# Editing a minibinder against a Paenibacillus flagellar protein

The target is a flagellar protein from Paenibacillus: MSILMVANCPGCGKVFQKNLRNLCQDCVSNLQNEFDACYRYLRSNRKVTTEQLSEAVGVSVKQIIIWIKDKRLPVTDYPNLTYPCNSCREPIRQQEMCYPCRSRLTKDIREMQDKDASRVQQGFGFRSRVGGRF

Starting minibinder: SEEERAKYKRIALDTIKLYGYNELPLGFSREQATPIASRPAKLAGDTESIIAYLDEKIAEHEPGPNRDFYLRAREKIAALQ

Structure prediction before any mutation:
């Protein structure tokens, strides 16, 4: 028999025996019930926003966004099931940032790397790429 | 200039934000994100805002790979001060 490992449940604070889900059984059951309720509500409410879904079912917006990002909720059929871009706050339905923000970040990183290469070529000393991929 | 500092701060924060959820849309690994963010964080001259974001994320996460990422990033950014 393995030595019992105990922790405080991140969902409710109760002491529980650690498991692969890192949640006590009560929180696992509640989370599954909440997910099922959200899924069922969506079938009858195709135009619902993330905020409306949260309010209607009693599940936090943060939890719903996790399910959207994990692709557990079928966002293809629900155009208003969105969350803010982590940079510009425009509505998105996948990933952390909208395409324009990701594109701008890529361009800005590349420009910065080019400036550092220029300084090295001018005898600046240490050769280092911006952000060093390592 | 004030505009350049704001741009560098945005680059640093956005890089950390993008890789904190283990997304790799720029072709870089998670281990590369902190070095990529360090240069613009230094140029921005506002590492305090970046550390505040990282402390928030560390507090939100249970022990695991995501929290470890934020802890490593915080250590590197704090060393720029």
């Amino acid at each position: 028999m393995s030595i019992l490992m105990v922790a405080n449940c991140p969902g409710c604070g109760k002491v529980f025996q650690k498991n692969l889900r890192n949640l006590c059984q009560d929180c696992v059951s509640n989370l599954q019930n909440e997910f099922d309720a959200c899924y069922r509500y969506l079938r009858s409410n195709r135009k619902v926003t993330t905020e409306q879904l949260s309010e209607a079912v009693g599940v936090s917006v943060k939890q719903i966004i996790i399910w959207i990002k994990d692709k557990r909720l079928p966002v293809t059929d629900y155009p208003n099931l969105t969350y803010p871009c982590n940079s510009c706050r425009e509505p998105i339905r996948q990933q952390e940032m909208c395409y324009p923000c990701r594109s701008r970040l890529t361009k800005d990183i590349r420009e910065m790397q080019d400036k550092d290469a220029s300084r090295v070529q001018q005898g600046f000393g240490f050769r280092s790429r911006v952000g060093g991929r390592f | 200039s004030e505009e350049e500092r704001a741009k560098y701060k945005r680059i640093a924060l956005d890089t950390i934000k993008l890789y904190g959820y283990n997304e790799l849309p720029l072709g870089f690994s998670r281990e590369q994100a902190t070095p990529i963010a360090s240069r613009p964080a230094k140029l921005a001259g506002d590492t305090e805002s970046i550390i505040a974001y990282l402390d928030e994320k560390i507090a939100e996460h249970e022990p695991g790979p995501n929290r470890d990422f934020y802890l490593r990033a915080r250590e590197k950014i704090a060393a720029l001060q």

All structures and binding changes here are computational predictions, not measurements.

## Variant 1

Problem: In binder helix 1, Arg10 forms a salt bridge with target Asp108 but sits near target Arg104. Glu31, in helix 2, has no steady target contact. What do R10T and E31A do?

Solution: The variant ranks about the same and is not kept. Neither new residue engages the target, though binder Glu4 pairs with target Lys115. Losing an attraction and a repulsion together may cancel out.

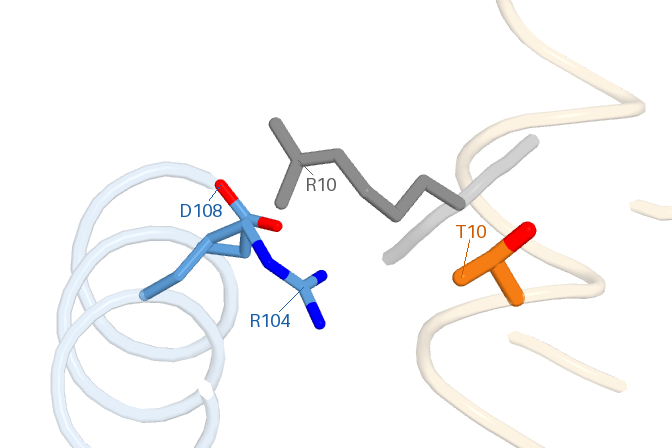
R10T beside target Arg104 and Asp108, with the old side chain gray, the new one orange and target residues blue. In every panel, a dashed line is a polar contact in that particular model; the description keeps to bonds found in a majority of the models.

## Variant 2

Problem: Binder Lys17, in helix 1, rests against target Asn86 and hydrogen-bonds to its backbone. How does K17Y fare?

Solution: It ranks worse and is dropped. Tyr17 still touches Asn86 but hydrogen-bonds to target Glu96 instead. Binder Glu23 also approaches Glu96, so repulsion may add to the cost of the lost bond.

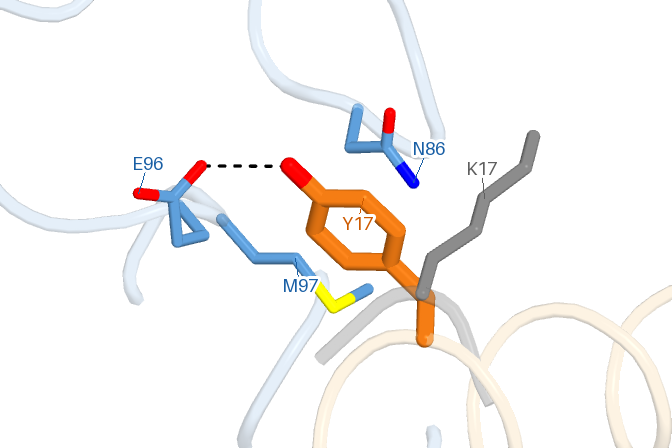
K17Y with target Asn86, Glu96 and Met97.

## Variant 3

Problem: Binder Tyr53, in helix 3, only grazes target Asn86. What follows from Y53H?

Solution: The calculation strongly disfavors it, and the binder can no longer be placed reliably. So slight a contact does not explain this; the tyrosine may support the binder's own fold.

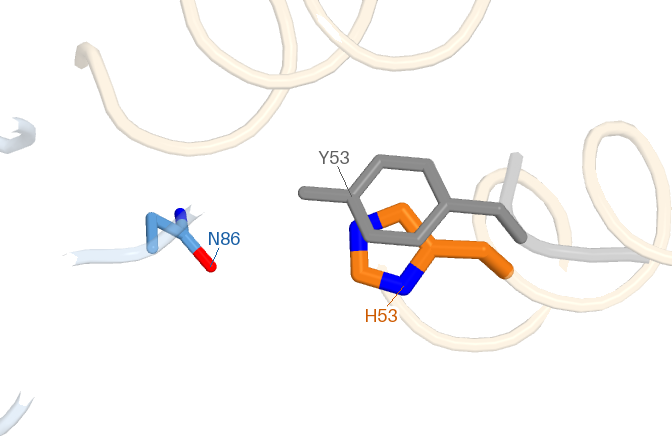
Y53H, overlaid on the earlier design's pose, with target Asn86.

## Variant 4

Problem: Binder loop residue Tyr21 lies against target Lys69 and Glu96 and hydrogen-bonds to target Asp70. What does Y21R do?

Solution: It is predicted to stabilize the complex and enters the working design. The arginine forms a salt bridge with Asp70, bonds to the Lys69 backbone and still touches Glu96. Positive charge likely suits these two acidic neighbors.

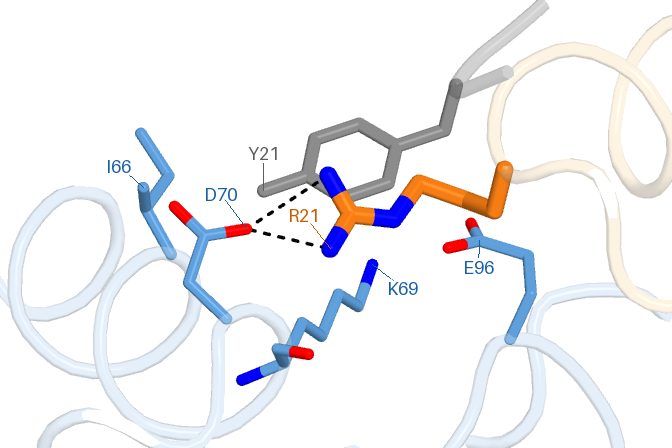
Y21R among target Ile66, Lys69, Asp70 and Glu96.

## Variant 5

Problem: Binder Glu4, in helix 1, has no steady target contact, while loop residue Pro63 touches target Asn22. How do E4L and P63L rank?

Solution: They rank better, and both join the working design. Leu4 stays unengaged, but Leu63 makes a backbone-to-backbone hydrogen bond with target Leu20. Replacing proline may free the loop to reach it, though neither edit is tested alone.

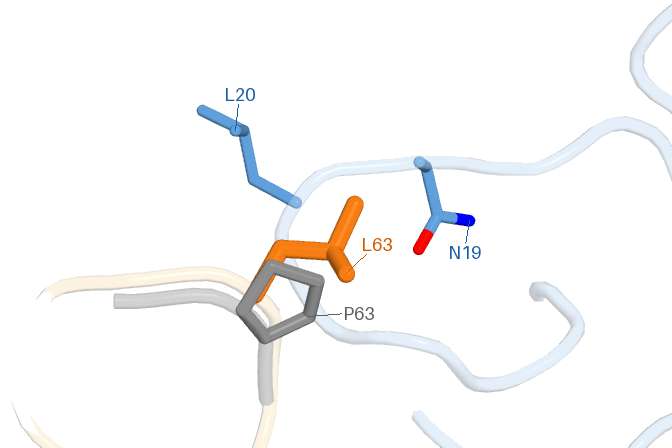
P63L near target Asn19 and Leu20, with the old binder overlaid on the new pose.

## Variant 6

Problem: Binder loop residue Glu23 touches target Gln95 and Glu96, bonding to the latter's backbone; neighboring Leu24 has no lasting contact. What about E23R with L24K?

Solution: The pair is computed to be roughly neutral and is not kept. Neither new residue holds the target, but a salt bridge from binder Arg21 to Glu96 may compensate.

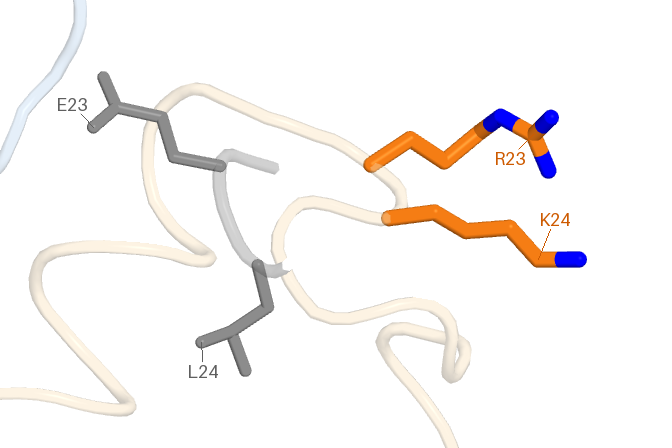
E23R and L24K, with the old binder overlaid on the new pose.

## Variant 7

Problem: Binder Pro40, in helix 2, touches target Met112, and binder Leu63 bonds to target Leu20. What happens with P40A and the reversion L63P?

Solution: The ranking hardly moves, so the working design stands. Ala40 still reaches Met112, while Pro63 loses the backbone bond, suggesting that this bond is dispensable.

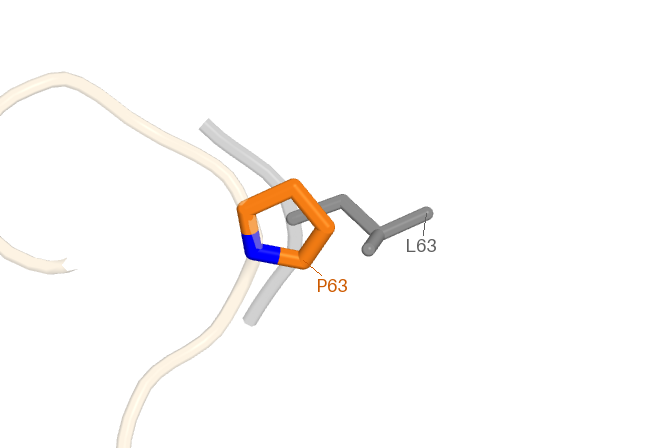
L63P, with the old binder overlaid on the new pose.

## Variant 8

Problem: In binder helix 1, Ile11 contacts target Leu105, Asp108 and Met112. Nearby Asp14 hydrogen-bonds to target Ser87 and touches target Met97 and Leu105. How do I11L and D14Q fare?

Solution: They rank far worse. Gln14 keeps the same partners, but Leu11 retains only Met112. Poorer packing at position 11 is a plausible cause, although the edits are not separated.

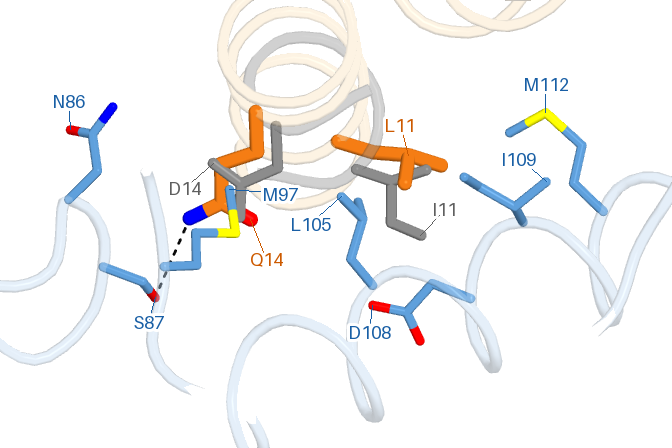
I11L and D14Q with target Ser87, Met97, Leu105, Asp108 and Met112.

## Variant 9

Problem: Binder Arg10 touches target Arg104 and pairs with target Asp108. Binder loop residue Glu62 lies along target Leu20, Arg21 and Asn22, forming a salt bridge with that arginine. What do R10V and E62K do?

Solution: They are predicted to destabilize the complex greatly. Val10 disengages, and Lys62 touches only target Pro10. Since losing Arg10 is tolerated in variant 1, the charge reversal is the likelier cause.

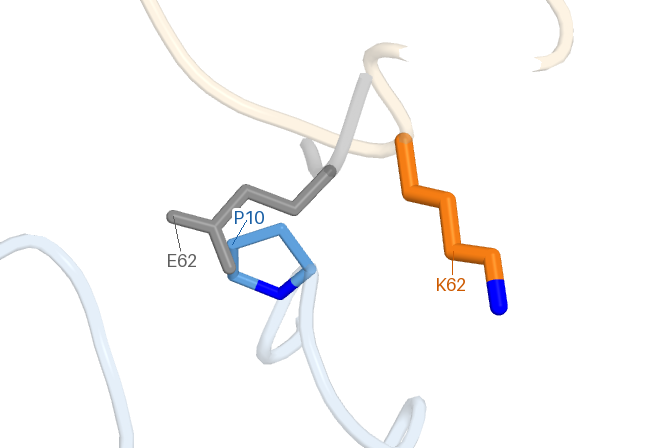
E62K near target Pro10, with the old binder overlaid on the new pose.

## Variant 10

Problem: Binder loop residue Leu26 brushes target Thr106 and Arg110. How does L26Y rank?

Solution: It ranks about level and is not adopted. Tyr26 finds no steady partner, so probably little is gained or lost.

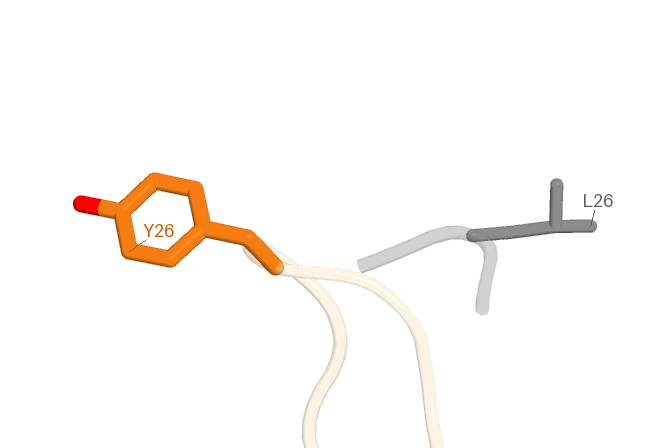
L26Y, with the old binder overlaid on the new pose.

## Variant 11

Problem: Binder Asp14 hydrogen-bonds to target Ser87 beside the target's nonpolar Met97 and Leu105. What does D14L do?

Solution: This variant is predicted to bind more weakly. Leu14 touches all three, plus target Asn86, but its side chain cannot hydrogen-bond. Extra packing apparently does not replace that polar link.

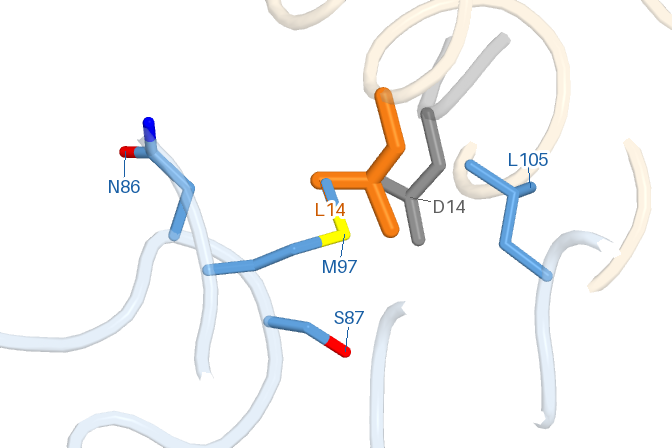
D14L with target Asn86, Ser87, Met97 and Leu105.

## Variant 12

Problem: Binder Arg10 meets target Arg104 and Asp108, while binder Lys17 hydrogen-bonds to target Asn86 and touches target Met97. What follows from R10E and K17V?

Solution: The pair is computed to be unfavorable. Glu10 only skims target Ser87 and Arg104, and Val17 touches target Asn86 and Glu96 without bonding. Binder Asp14 also loses its Ser87 bond, so a weakened polar network may be responsible.

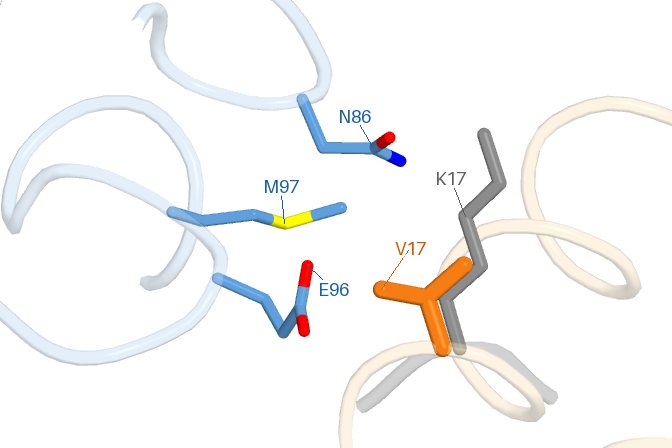
K17V with target Asn86, Glu96 and Met97.

## Variant 13

Problem: Binder Pro40 sits against target Met112. How does P40I fare?

Solution: It is disfavored by the calculation. Ile40 still touches Met112, so its own contacts give no clear reason. With alanine tolerated in variant 7, a larger, branched side chain may fit poorly.

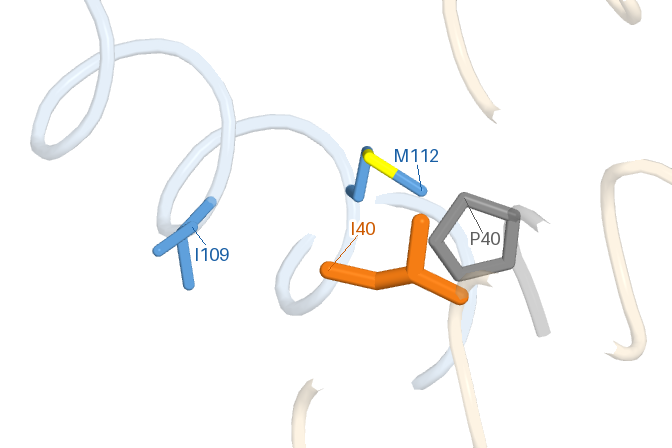
P40I beside target Ile109 and Met112.

## Variant 14

Problem: Binder Ile11 nestles among target Leu105, Asp108 and Met112, and Glu60, in binder helix 3, pairs with target Lys62. What do I11Y and E60K do?

Solution: The variant ranks far worse, with no dependable binding arrangement. Crowding by the ring, repulsion between lysines, or both could explain it.

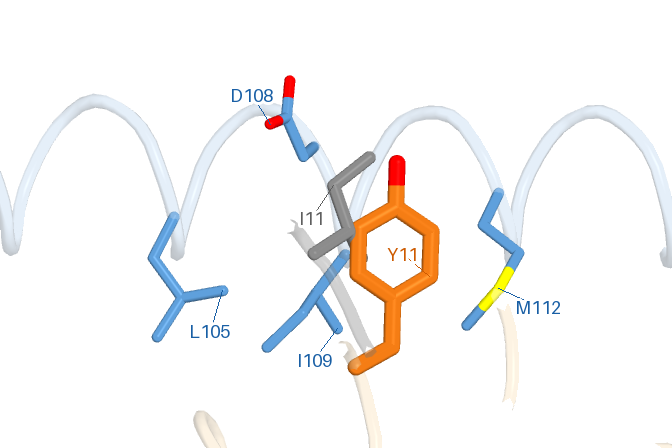
I11Y with target Leu105, Asp108, Ile109 and Met112.

## Variant 15

Problem: Binder Leu18, in helix 1, contacts target Met97 and Arg102; binder Tyr53 grazes target Asn86 and Glu96. What about L18I with Y53R?

Solution: The pair is computed to be highly unfavorable, and the binder's placement becomes uncertain. The resemblance to Y53H points toward the lost tyrosine, without clearing L18I.

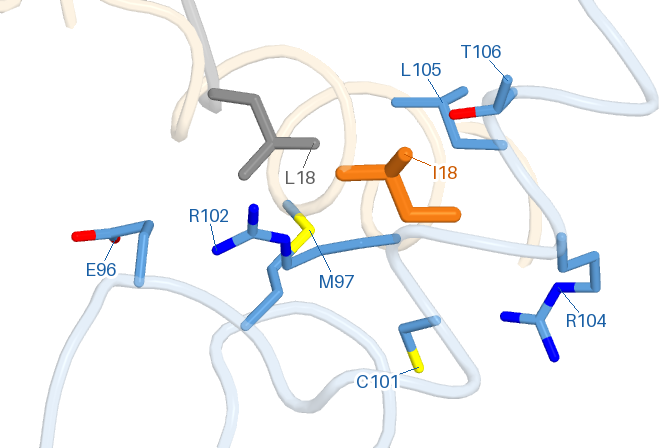
L18I, overlaid on the earlier design's pose, near target Met97, Arg102 and Leu105.

## Variant 16

Problem: Binder Leu18 contacts target Met97 and Arg102, and binder loop residue Phe28 brushes target Gln113. How do L18A and F28Y fare?

Solution: The variant is predicted to bind more tightly and becomes the working design. Ala18 keeps only Met97, Tyr28 skims target Ile109, and the backbone of binder Pro25 gains a hydrogen bond to Arg102. The smaller alanine may make room for this, though neither edit is isolated.

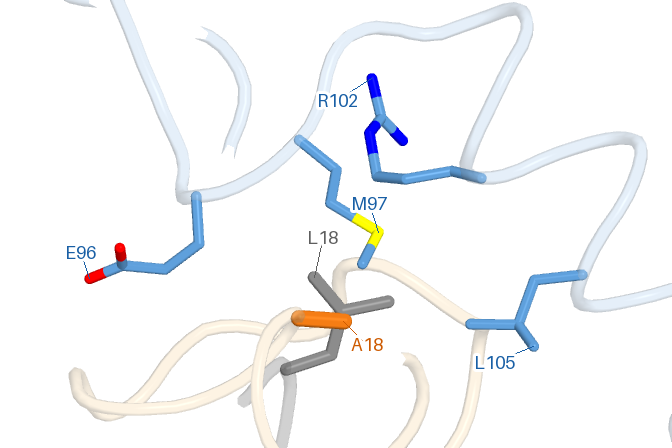
L18A with target Glu96, Met97, Arg102 and Leu105.

## Variant 17

Problem: In the binder's loops, Pro25 bonds through its backbone to target Arg102, and Glu62 pairs with target Arg21. What do P25D and E62F do?

Solution: They rank worse. Asp25 disengages, while Phe62 touches target Pro10 and Leu23 and bonds through its backbone to target Asn22. These gains apparently do not repay the lost hydrogen bond and salt bridge.

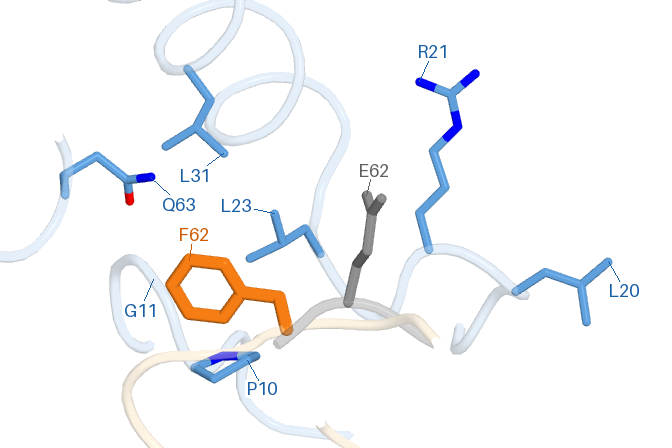
E62F near target Pro10, Leu20, Arg21 and Leu23.

## The resulting design

The best design carries E4L, L18A, Y21R, F28Y and P63L. It ranks far better than the start, and its interface is predicted with confidence.

Final sequence: SEELRAKYKRIALDTIKAYGRNELPLGYSREQATPIASRPAKLAGDTESIIAYLDEKIAEHELGPNRDFYLRAREKIAALQ

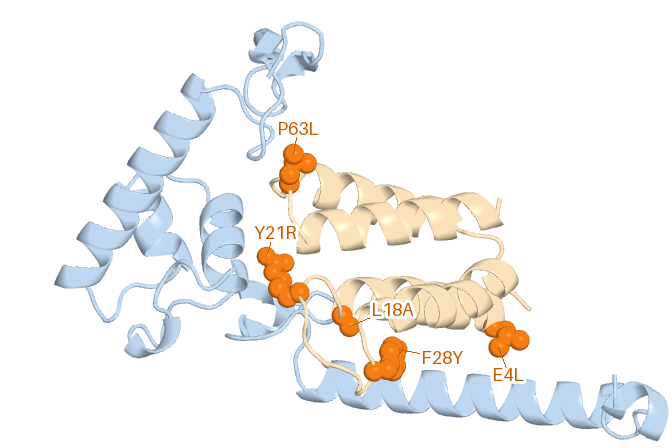
The final complex, with the target pale blue, the binder pale orange and side chains that differ from the start as orange spheres.

## What this target wants

The predictions favor complementary charges. The clearest case is arginine at binder position 21, facing target Asp70 and Glu96. Paired edits also suggest keeping binder Glu60 and Glu62 opposite target Lys62 and Arg21, respectively.

Along binder helix 1, they favor isoleucine at 11 and hydrogen-bonding Asp14 and Lys17 beside target Ser87 and Asn86. Small alanine at 18 is favored together with Tyr28. Elsewhere on the binder, they favor a compact residue at 40 against target Met112, and tyrosine at 53, which ends up hydrogen-bonded to Asn86.

The calculations argue against replacing Tyr53, adding branched bulk at 40 or removing the hydrogen bonds at 14 and 17. Less directly, they warn against reshaping position 11 or giving up the negative charges at 60 and 62.